# Designing a minibinder for a Leeuwenhoekiella anti-anti-sigma factor

Target, the anti-anti-sigma factor from Leeuwenhoekiella: MVTLTKRKYVLKINGKLTSKNVSETQKKIEYALTRYNNISINISGIEKMDISGVFMLYLIKKTAVEKQKRVSLTGLNNKAFKNALKTTGVSNLFITRFCTKYTSIEK

Starting binder: SEDEDIEDAADYLARFVKRKKKRRKIKKEKDVSEVLKENFPLSPEKLKKFTKLVTEILKKEGELE

Co-folded model of the target and the binder:
Amino acid sequence: MVTLTKRKYVLKINGKLTSKNVSETQKKIEYALTRYNNISINISGIEKMDISGVFMLYLIKKTAVEKQKRVSLTGLNNKAFKNALKTTGVSNLFITRFCTKYTSIEK
Amino acid sequence: SEDEDIEDAADYLARFVKRKKKRRKIKKEKDVSEVLKENFPLSPEKLKKFTKLVTEILKKEGELE
């Protein structure tokens, strides 16, 4: 029997989350998910974020749910994140499922 | 710019689809559309846009005919 740790792991992202480093960042998060059932991704330190970053975060959440693991985001007032969400054209469902604490209304 | 962000996002999605090809038959634009729809919450407009862009990238890379 493999026992996964119950500790919550916090992973902070600073600087950029863009096409240039999204794959590297995704691998780091995926590695943390092999070791922890509950991780928190703190995006408060992001200075630049693009559509690739949004897609990566969504895929991480989707994959975690499929594996019965928990991923949450903190720092949702981050301007680069909010701007990237506006430019993605993704559904409000993506926002509500991941960003429930700061969920804007449907449009 | 928005156009550069869209191109970069299409590159990200193309890499995702390429990984799915290892376990799933993806030969046509229709297959690309299905994979993207299943994995990303795209509006119909964005799904159509990204499907076209990703298909073009994969053809250029020799992953589709």
């Amino acid at each position: 029997m493999v026992t996964l740790t119950k500790r919550k792991y916090v992973l902070k992202i600073n600087g950029k989350l863009t096409s240039k480093n999204v794959s590297e960042t995704q691998k780091k998060i995926e590695y943390a998910l092999t070791r922890y059932n509950n991780i928190s991704i703190n995006i408060s330190g992001i200075e630049k974020m693009d559509i690739s970053g949004v897609f990566m975060l969504y895929l991480i959440k989707k994959t975690a749910v499929e594996k019965q693991k928990r991923v949450s985001l903190t720092g949702l007032n981050n301007k680069a994140f909010k701007n990237a969400l506006k430019t993605t054209g993704v559904s409000n469902l993506f926002i509500t499922r991941f960003c429930t604490k700061y969920t804007s209304i449907e449009k | 710019s928005e156009d550069e962000d869209i191109e970069d996002a299409a590159d990200y999605l193309a890499r995702f689809v390429k990984r799915k090809k290892k376990r799933r038959k993806i030969k046509k634009e229709k297959d690309v559309s299905e994979v993207l729809k299943e994995n990303f919450p795209l509006s119909p407009e964005k799904l159509k846009k990204f499907t076209k862009l990703v298909t073009e990238i994969l053809k250029k890379e020799g992953e589709l005919e």

All structures and binding outcomes here are computed predictions, not measurements.

## The first helix and the loop

Problem, step 1. On the binder's first helix, Y12 packs against target V22, F55 and M56 and hydrogen-bonds to Q26, while R15 grazes target V22 and S23. Does Y12M+R15P improve predicted binding?

Solution. No, it is a large regression, with no reliable pose. Losing the ring and putting proline in a helix could each contribute.

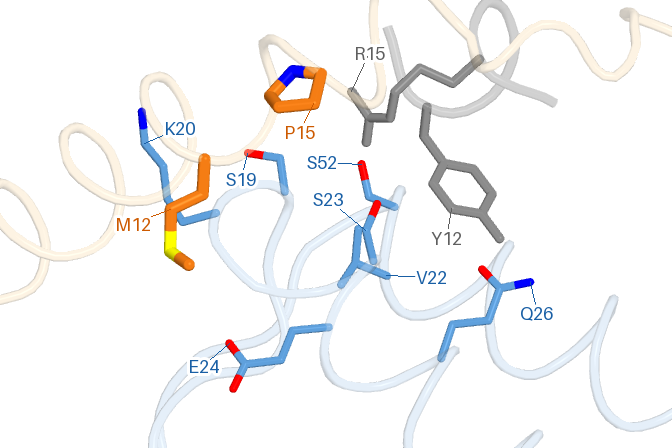
Y12M+R15P overlaid on the earlier pose near target V22 and Q26, with old side chains gray, new ones orange and target residues blue. In every panel, a dashed line is a polar contact in that particular model; a bond that most other predictions lack is treated as absent in the text.

Problem, step 2. Binder E38, in the second helix, brushes target K62; loop residue P41 rests on target Y58 and V90. How does E38D+P41T rate?

Solution. Very harmful, the prediction says. D38 still brushes K62, and T41 hydrogen-bonds to Y58 and trades V90 for target L93. Proline's rigidity may matter more than the new bonds.

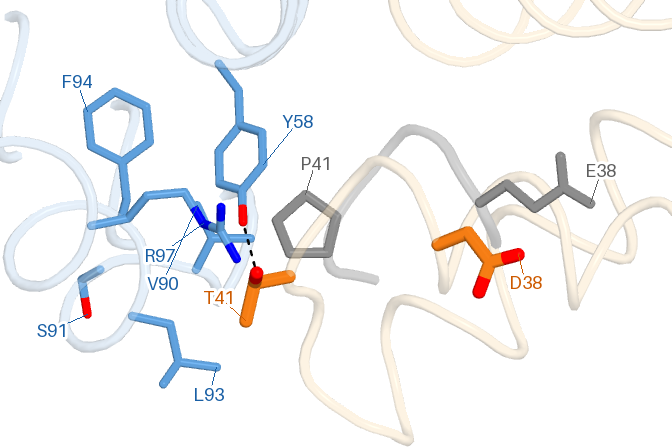
E38D+P41T with target Y58, V90 and L93.

Problem, step 3. Binder D5, in the first helix, touches target I51 and lies near the like-charged target D50. Does D5L retain less predicted affinity than the working design?

Solution. Yes, less. L5 leaves I51 and lies against D50. The repulsion is gone, but a greasy side chain may be a poor neighbor for a carboxylate.

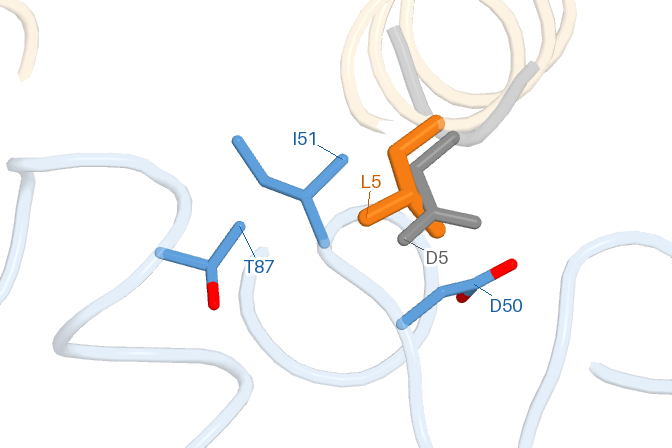
D5L with target D50, I51 and T87.

Problem, step 4. Binder K46, in the third helix, only skims target T88. Is predicted binding lost with K46L?

Solution. Yes, it declines. L46 skims target G89 instead, and such faint contacts do not explain the drop.

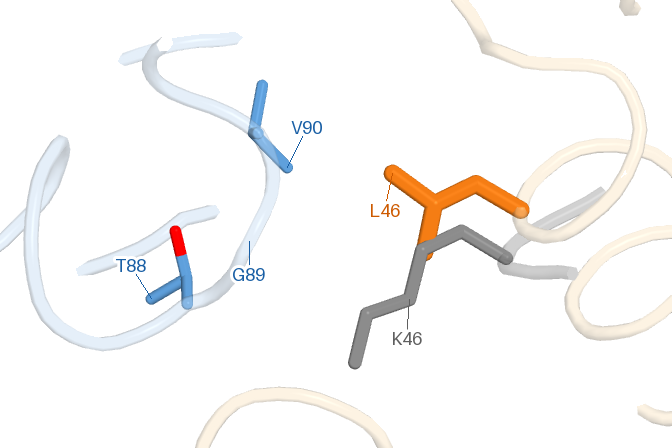
K46L with target T88, G89 and V90.

Problem, step 5. Binder Y12 combines packing on target V22, F55 and M56 with its bond to Q26. Is Y12W a predicted improvement?

Solution. No, a severe regression. W12 also reaches target S52 and L59, but the Q26 bond disappears, as do binder D8's bond to S52 and binder F40's contact with L59. The bulkier ring probably disturbs its neighbors while lacking tyrosine's well-placed hydroxyl.

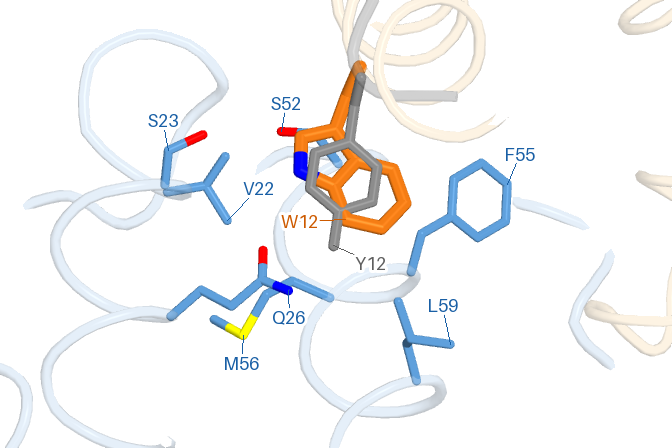
Y12W with target V22, Q26, F55, M56 and L59.

Problem, step 6. Binder D8, a helical turn before Y12, hydrogen-bonds to target S19 and S52 and sits near D50. Rate D8E+Y12M.

Solution. Very harmful, most likely: the model cannot place the binder with confidence. Losing tyrosine is the main suspect, though D8E is not tested alone.

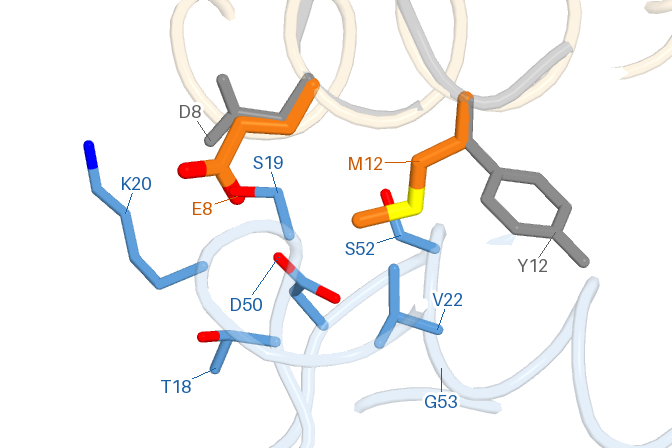
D8E+Y12M overlaid on the earlier pose near target S19, V22 and D50.

Problem, step 7. In the binder's first helix, I6 grazes target I51, and A9 nestles against target I51 and F55. Does I6E+A9M retain less predicted affinity?

Solution. Yes, far less, and the pose becomes uncertain. Methionine may overfill alanine's space, or the added charge may be unwelcome.

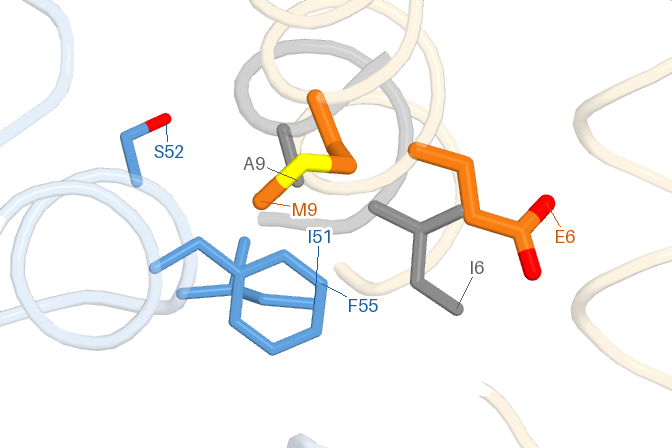
I6E+A9M with target I51, S52 and F55.

## Around target F55 and D50

Problem, step 8. Binder F50, in the third helix, packs against target F55. Is predicted binding lost with F50R?

Solution. Yes, it falls. R50 still meets F55, and binder P41 joins it, but binder D8 loses its bond to target S19. A charged chain probably suits this hydrophobic patch less than a ring does.

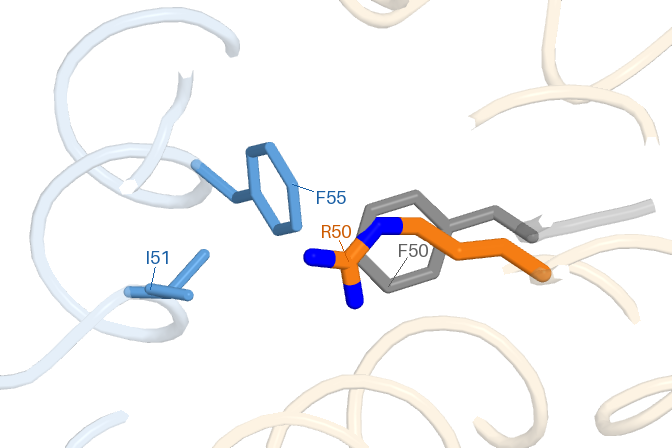
F50R with target I51 and F55.

Problem, step 9. Binder D5 touches target I51, and binder F50 touches target F55. Does D5Y+F50I improve predicted binding?

Solution. No, it regresses. Y5 contacts target I51, T87 and T88, bonding to the T88 backbone, and binder R19 forms a salt bridge with target E30. However, I50 has no steady contact and binder D8 leaves target S19, losses that may outweigh the gains.

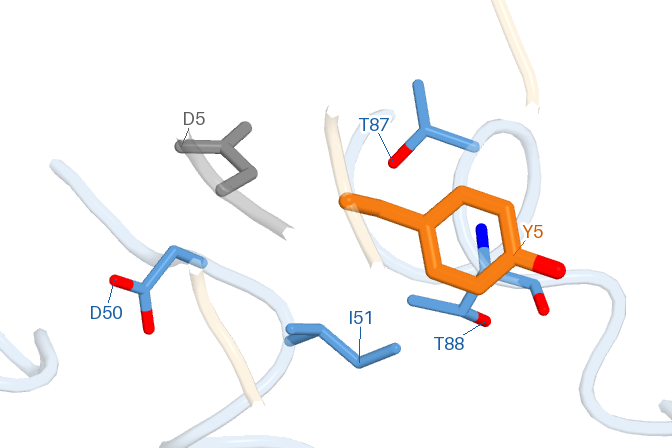
D5Y with target I51, T87 and T88.

Problem, step 10. L42, in the binder's loop, leans on target F55. How does L42M rate?

Solution. Beneficial, by prediction, and it joins the working design. M42 has the same partner, so the contacts offer no explanation; its flexible, unbranched chain may simply fit the ring better.

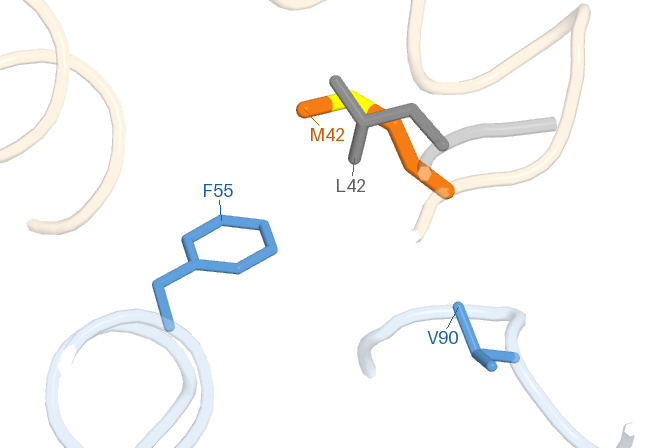
L42M with target F55 and V90.

Problem, step 11. Binder D5 and D8 both lie near the acidic target D50; D5 also touches target I51, and D8 bonds to target S19. Does D5Q+D8G retain less predicted affinity?

Solution. No, it holds more, and both mutations are carried forward. Q5 rests on D50, while G8 merely brushes S19. Binder A9 shifts from I51 to target S52, and binder Y12 adds packing on target Q26. Relief of charge repulsion is plausible, though neither mutation can be credited alone.

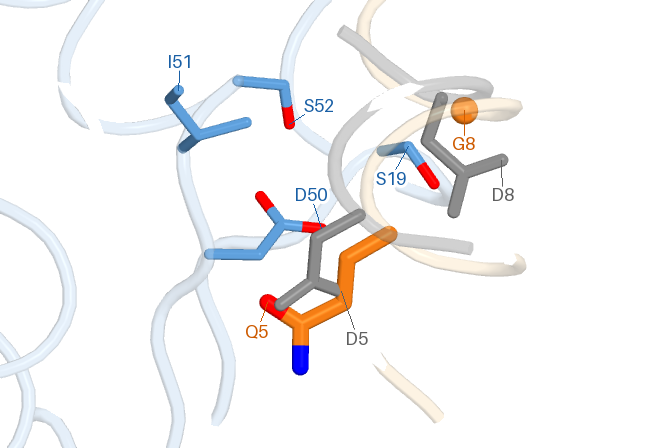
D5Q+D8G with target S19, D50, I51 and S52.

## The hydrophobic face and its rim

Problem, step 12. In the binder's loop, F40 covers target F55 and L59, and P41 now meets target F55 and Y58. Is predicted binding lost with F40Y+P41G?

Solution. Yes, sharply. Y40 keeps its partners, but G41 makes only glancing contacts, and binder S43 loses its backbone bond to target T88. New contacts from binder A9 and K46 do not compensate. As in step 2, removing proline may loosen the loop.

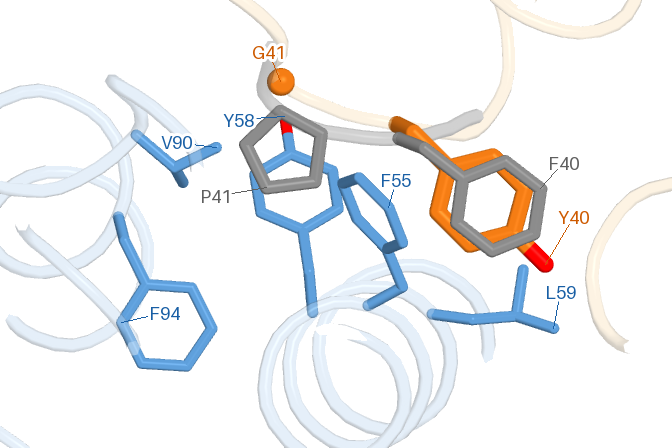
F40Y+P41G with target F55, Y58 and L59.

Problem, step 13. Binder A9 sits against target S52, and binder L13, a turn later, against target F55. Is A9I+L13R a predicted improvement?

Solution. No, a major regression, leaving no dependable pose. Crowding at position 9 and a charge beside F55 are both possible causes.

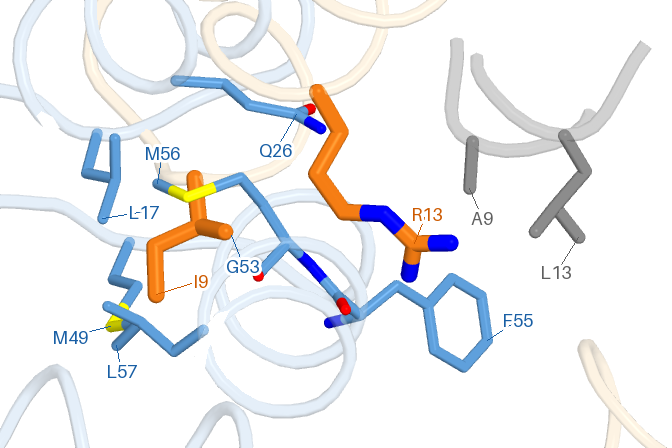
A9I+L13R overlaid on the earlier pose near target F55 and M56.

Problem, step 14. Binder Y12 spans target V22, Q26, F55 and M56, and its neighbor L13 also presses on F55. Rate Y12L+L13I.

Solution. Very harmful, most likely, with no convincing docking. Both replacements are hydrophobic, but leucine cannot bond to Q26, and isoleucine's branching may fit the helix poorly.

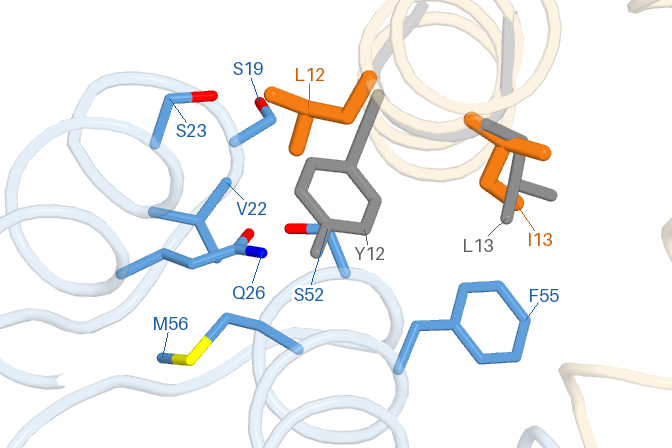
Y12L+L13I overlaid on the earlier pose near target V22, Q26 and F55.

Problem, step 15. Binder F16, in the first helix, touches target L59; N39, in the second, hydrogen-bonds to target K62. Does F16Y+N39Y retain less predicted affinity?

Solution. Yes, less. Y16 keeps L59, and Y39 packs on target L59, K62 and E66, exchanging the K62 bond for one to E66. Binder A9 loses target S52 and binder P41 loses target F55, suggesting that the extra bulk shifts the fit.

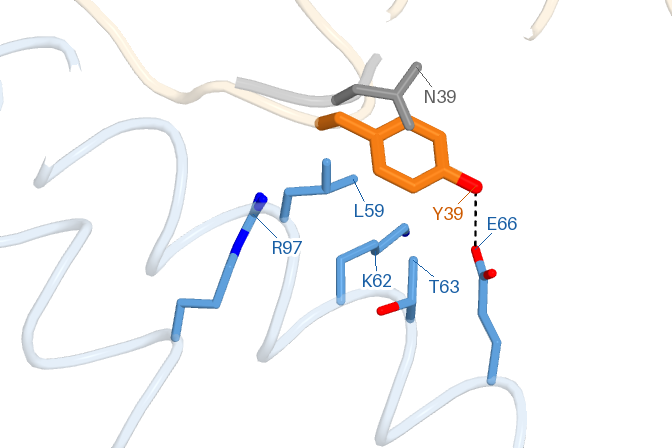
N39Y with target L59, K62 and E66.

Problem, step 16. Binder L13 and F16 lie against target F55 and L59, respectively. Is predicted binding lost with L13D+F16L?

Solution. Yes, heavily, and no trustworthy pose emerges. Burying aspartate is probably costly, and the smaller leucine may leave a gap.

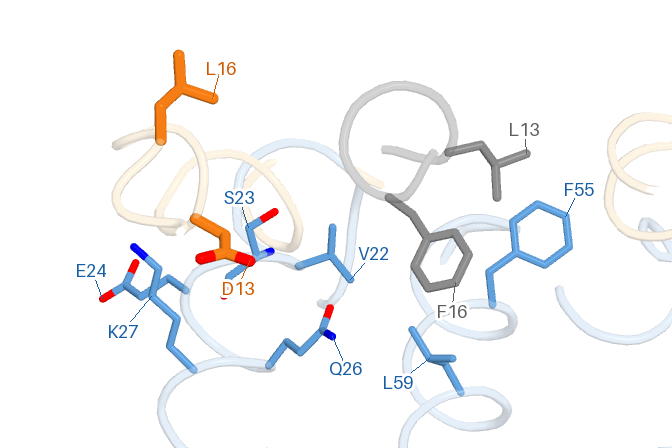
L13D+F16L overlaid on the earlier pose near target F55 and L59.

Problem, step 17. Binder R15 now hydrogen-bonds to target S23, while binder E38 grazes target K62. Does R15Y+E38D improve predicted binding?

Solution. No, it is a regression. Y15 touches S23 without bonding, and D38 still grazes K62. Binder P41 gains target V90, but binder S43 releases target T88 and G89. The lost hydrogen bonds may be responsible.

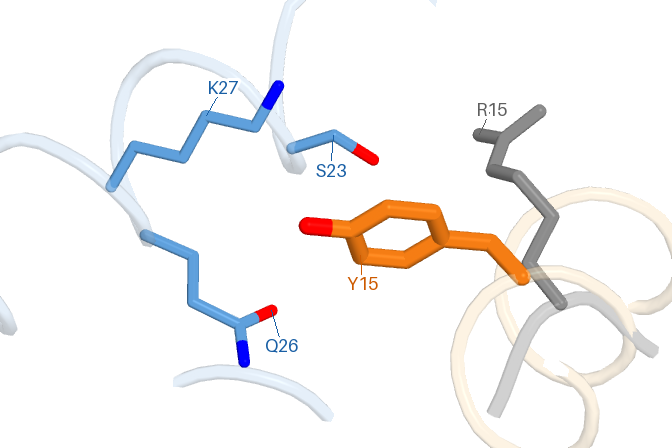
R15Y with target S23, Q26 and K27.

Problem, step 18. Binder F50 now contacts both target I51 and F55. How does F50L rate?

Solution. Harmful, according to the prediction. L50 keeps F55 but misses I51, and binder P41 also leaves F55, though binder K46 gains target T87. Phenylalanine's broad ring seems to fill this site better than any replacement tried.

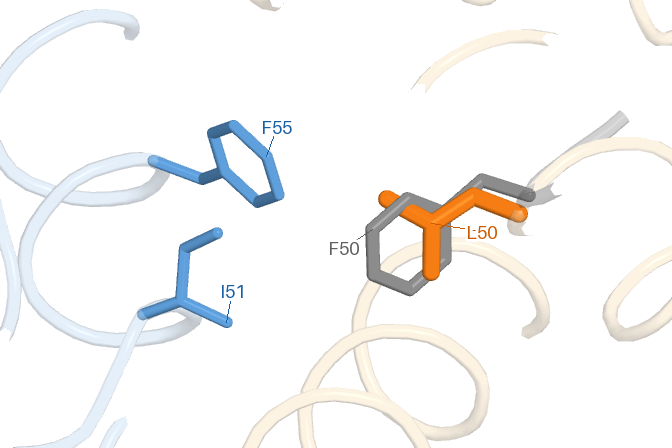
F50L with target I51 and F55.

## What the target wants

The best design carries D5Q+D8G+L42M. It has a confidently modelled interface and is predicted to bind far better than the starting binder.

Its sequence: SEDEQIEGAADYLARFVKRKKKRRKIKKEKDVSEVLKENFPMSPEKLKKFTKLVTEILKKEGELE

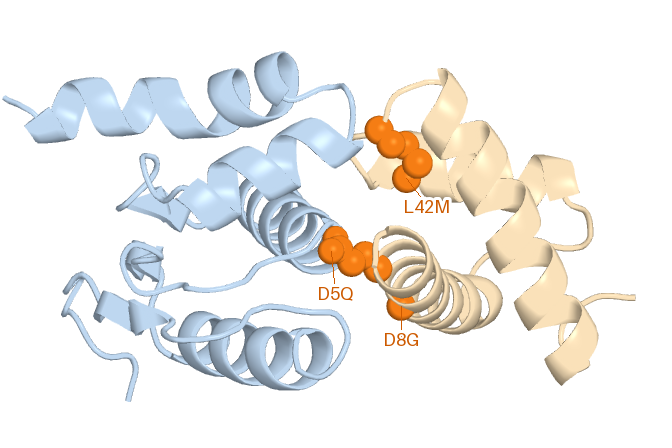
The final complex, with the target pale blue, the binder pale orange and the changed side chains as orange spheres.

The predictions favor a hydrophobic cluster around target F55 and L59, supplied by binder Y12, L13, F16, F40, P41, M42 and F50. They prefer tyrosine at 12, where it also bonds to target Q26, methionine over leucine at 42, and phenylalanine at 50. Paired mutations suggest, less firmly, keeping a small residue at 9, leucine at 13 and proline at 41.

At the rim, the favored design has uncharged Q5 and G8 in place of the acids near target D50, and keeps K46. It also holds hydrogen bonds from binder R15, N39 and the S43 backbone to target S23, K62 and T88, respectively.

The predictions argue against charges in the hydrophobic cluster, leucine at 5 or 46, and larger rings that add contacts while disrupting existing ones.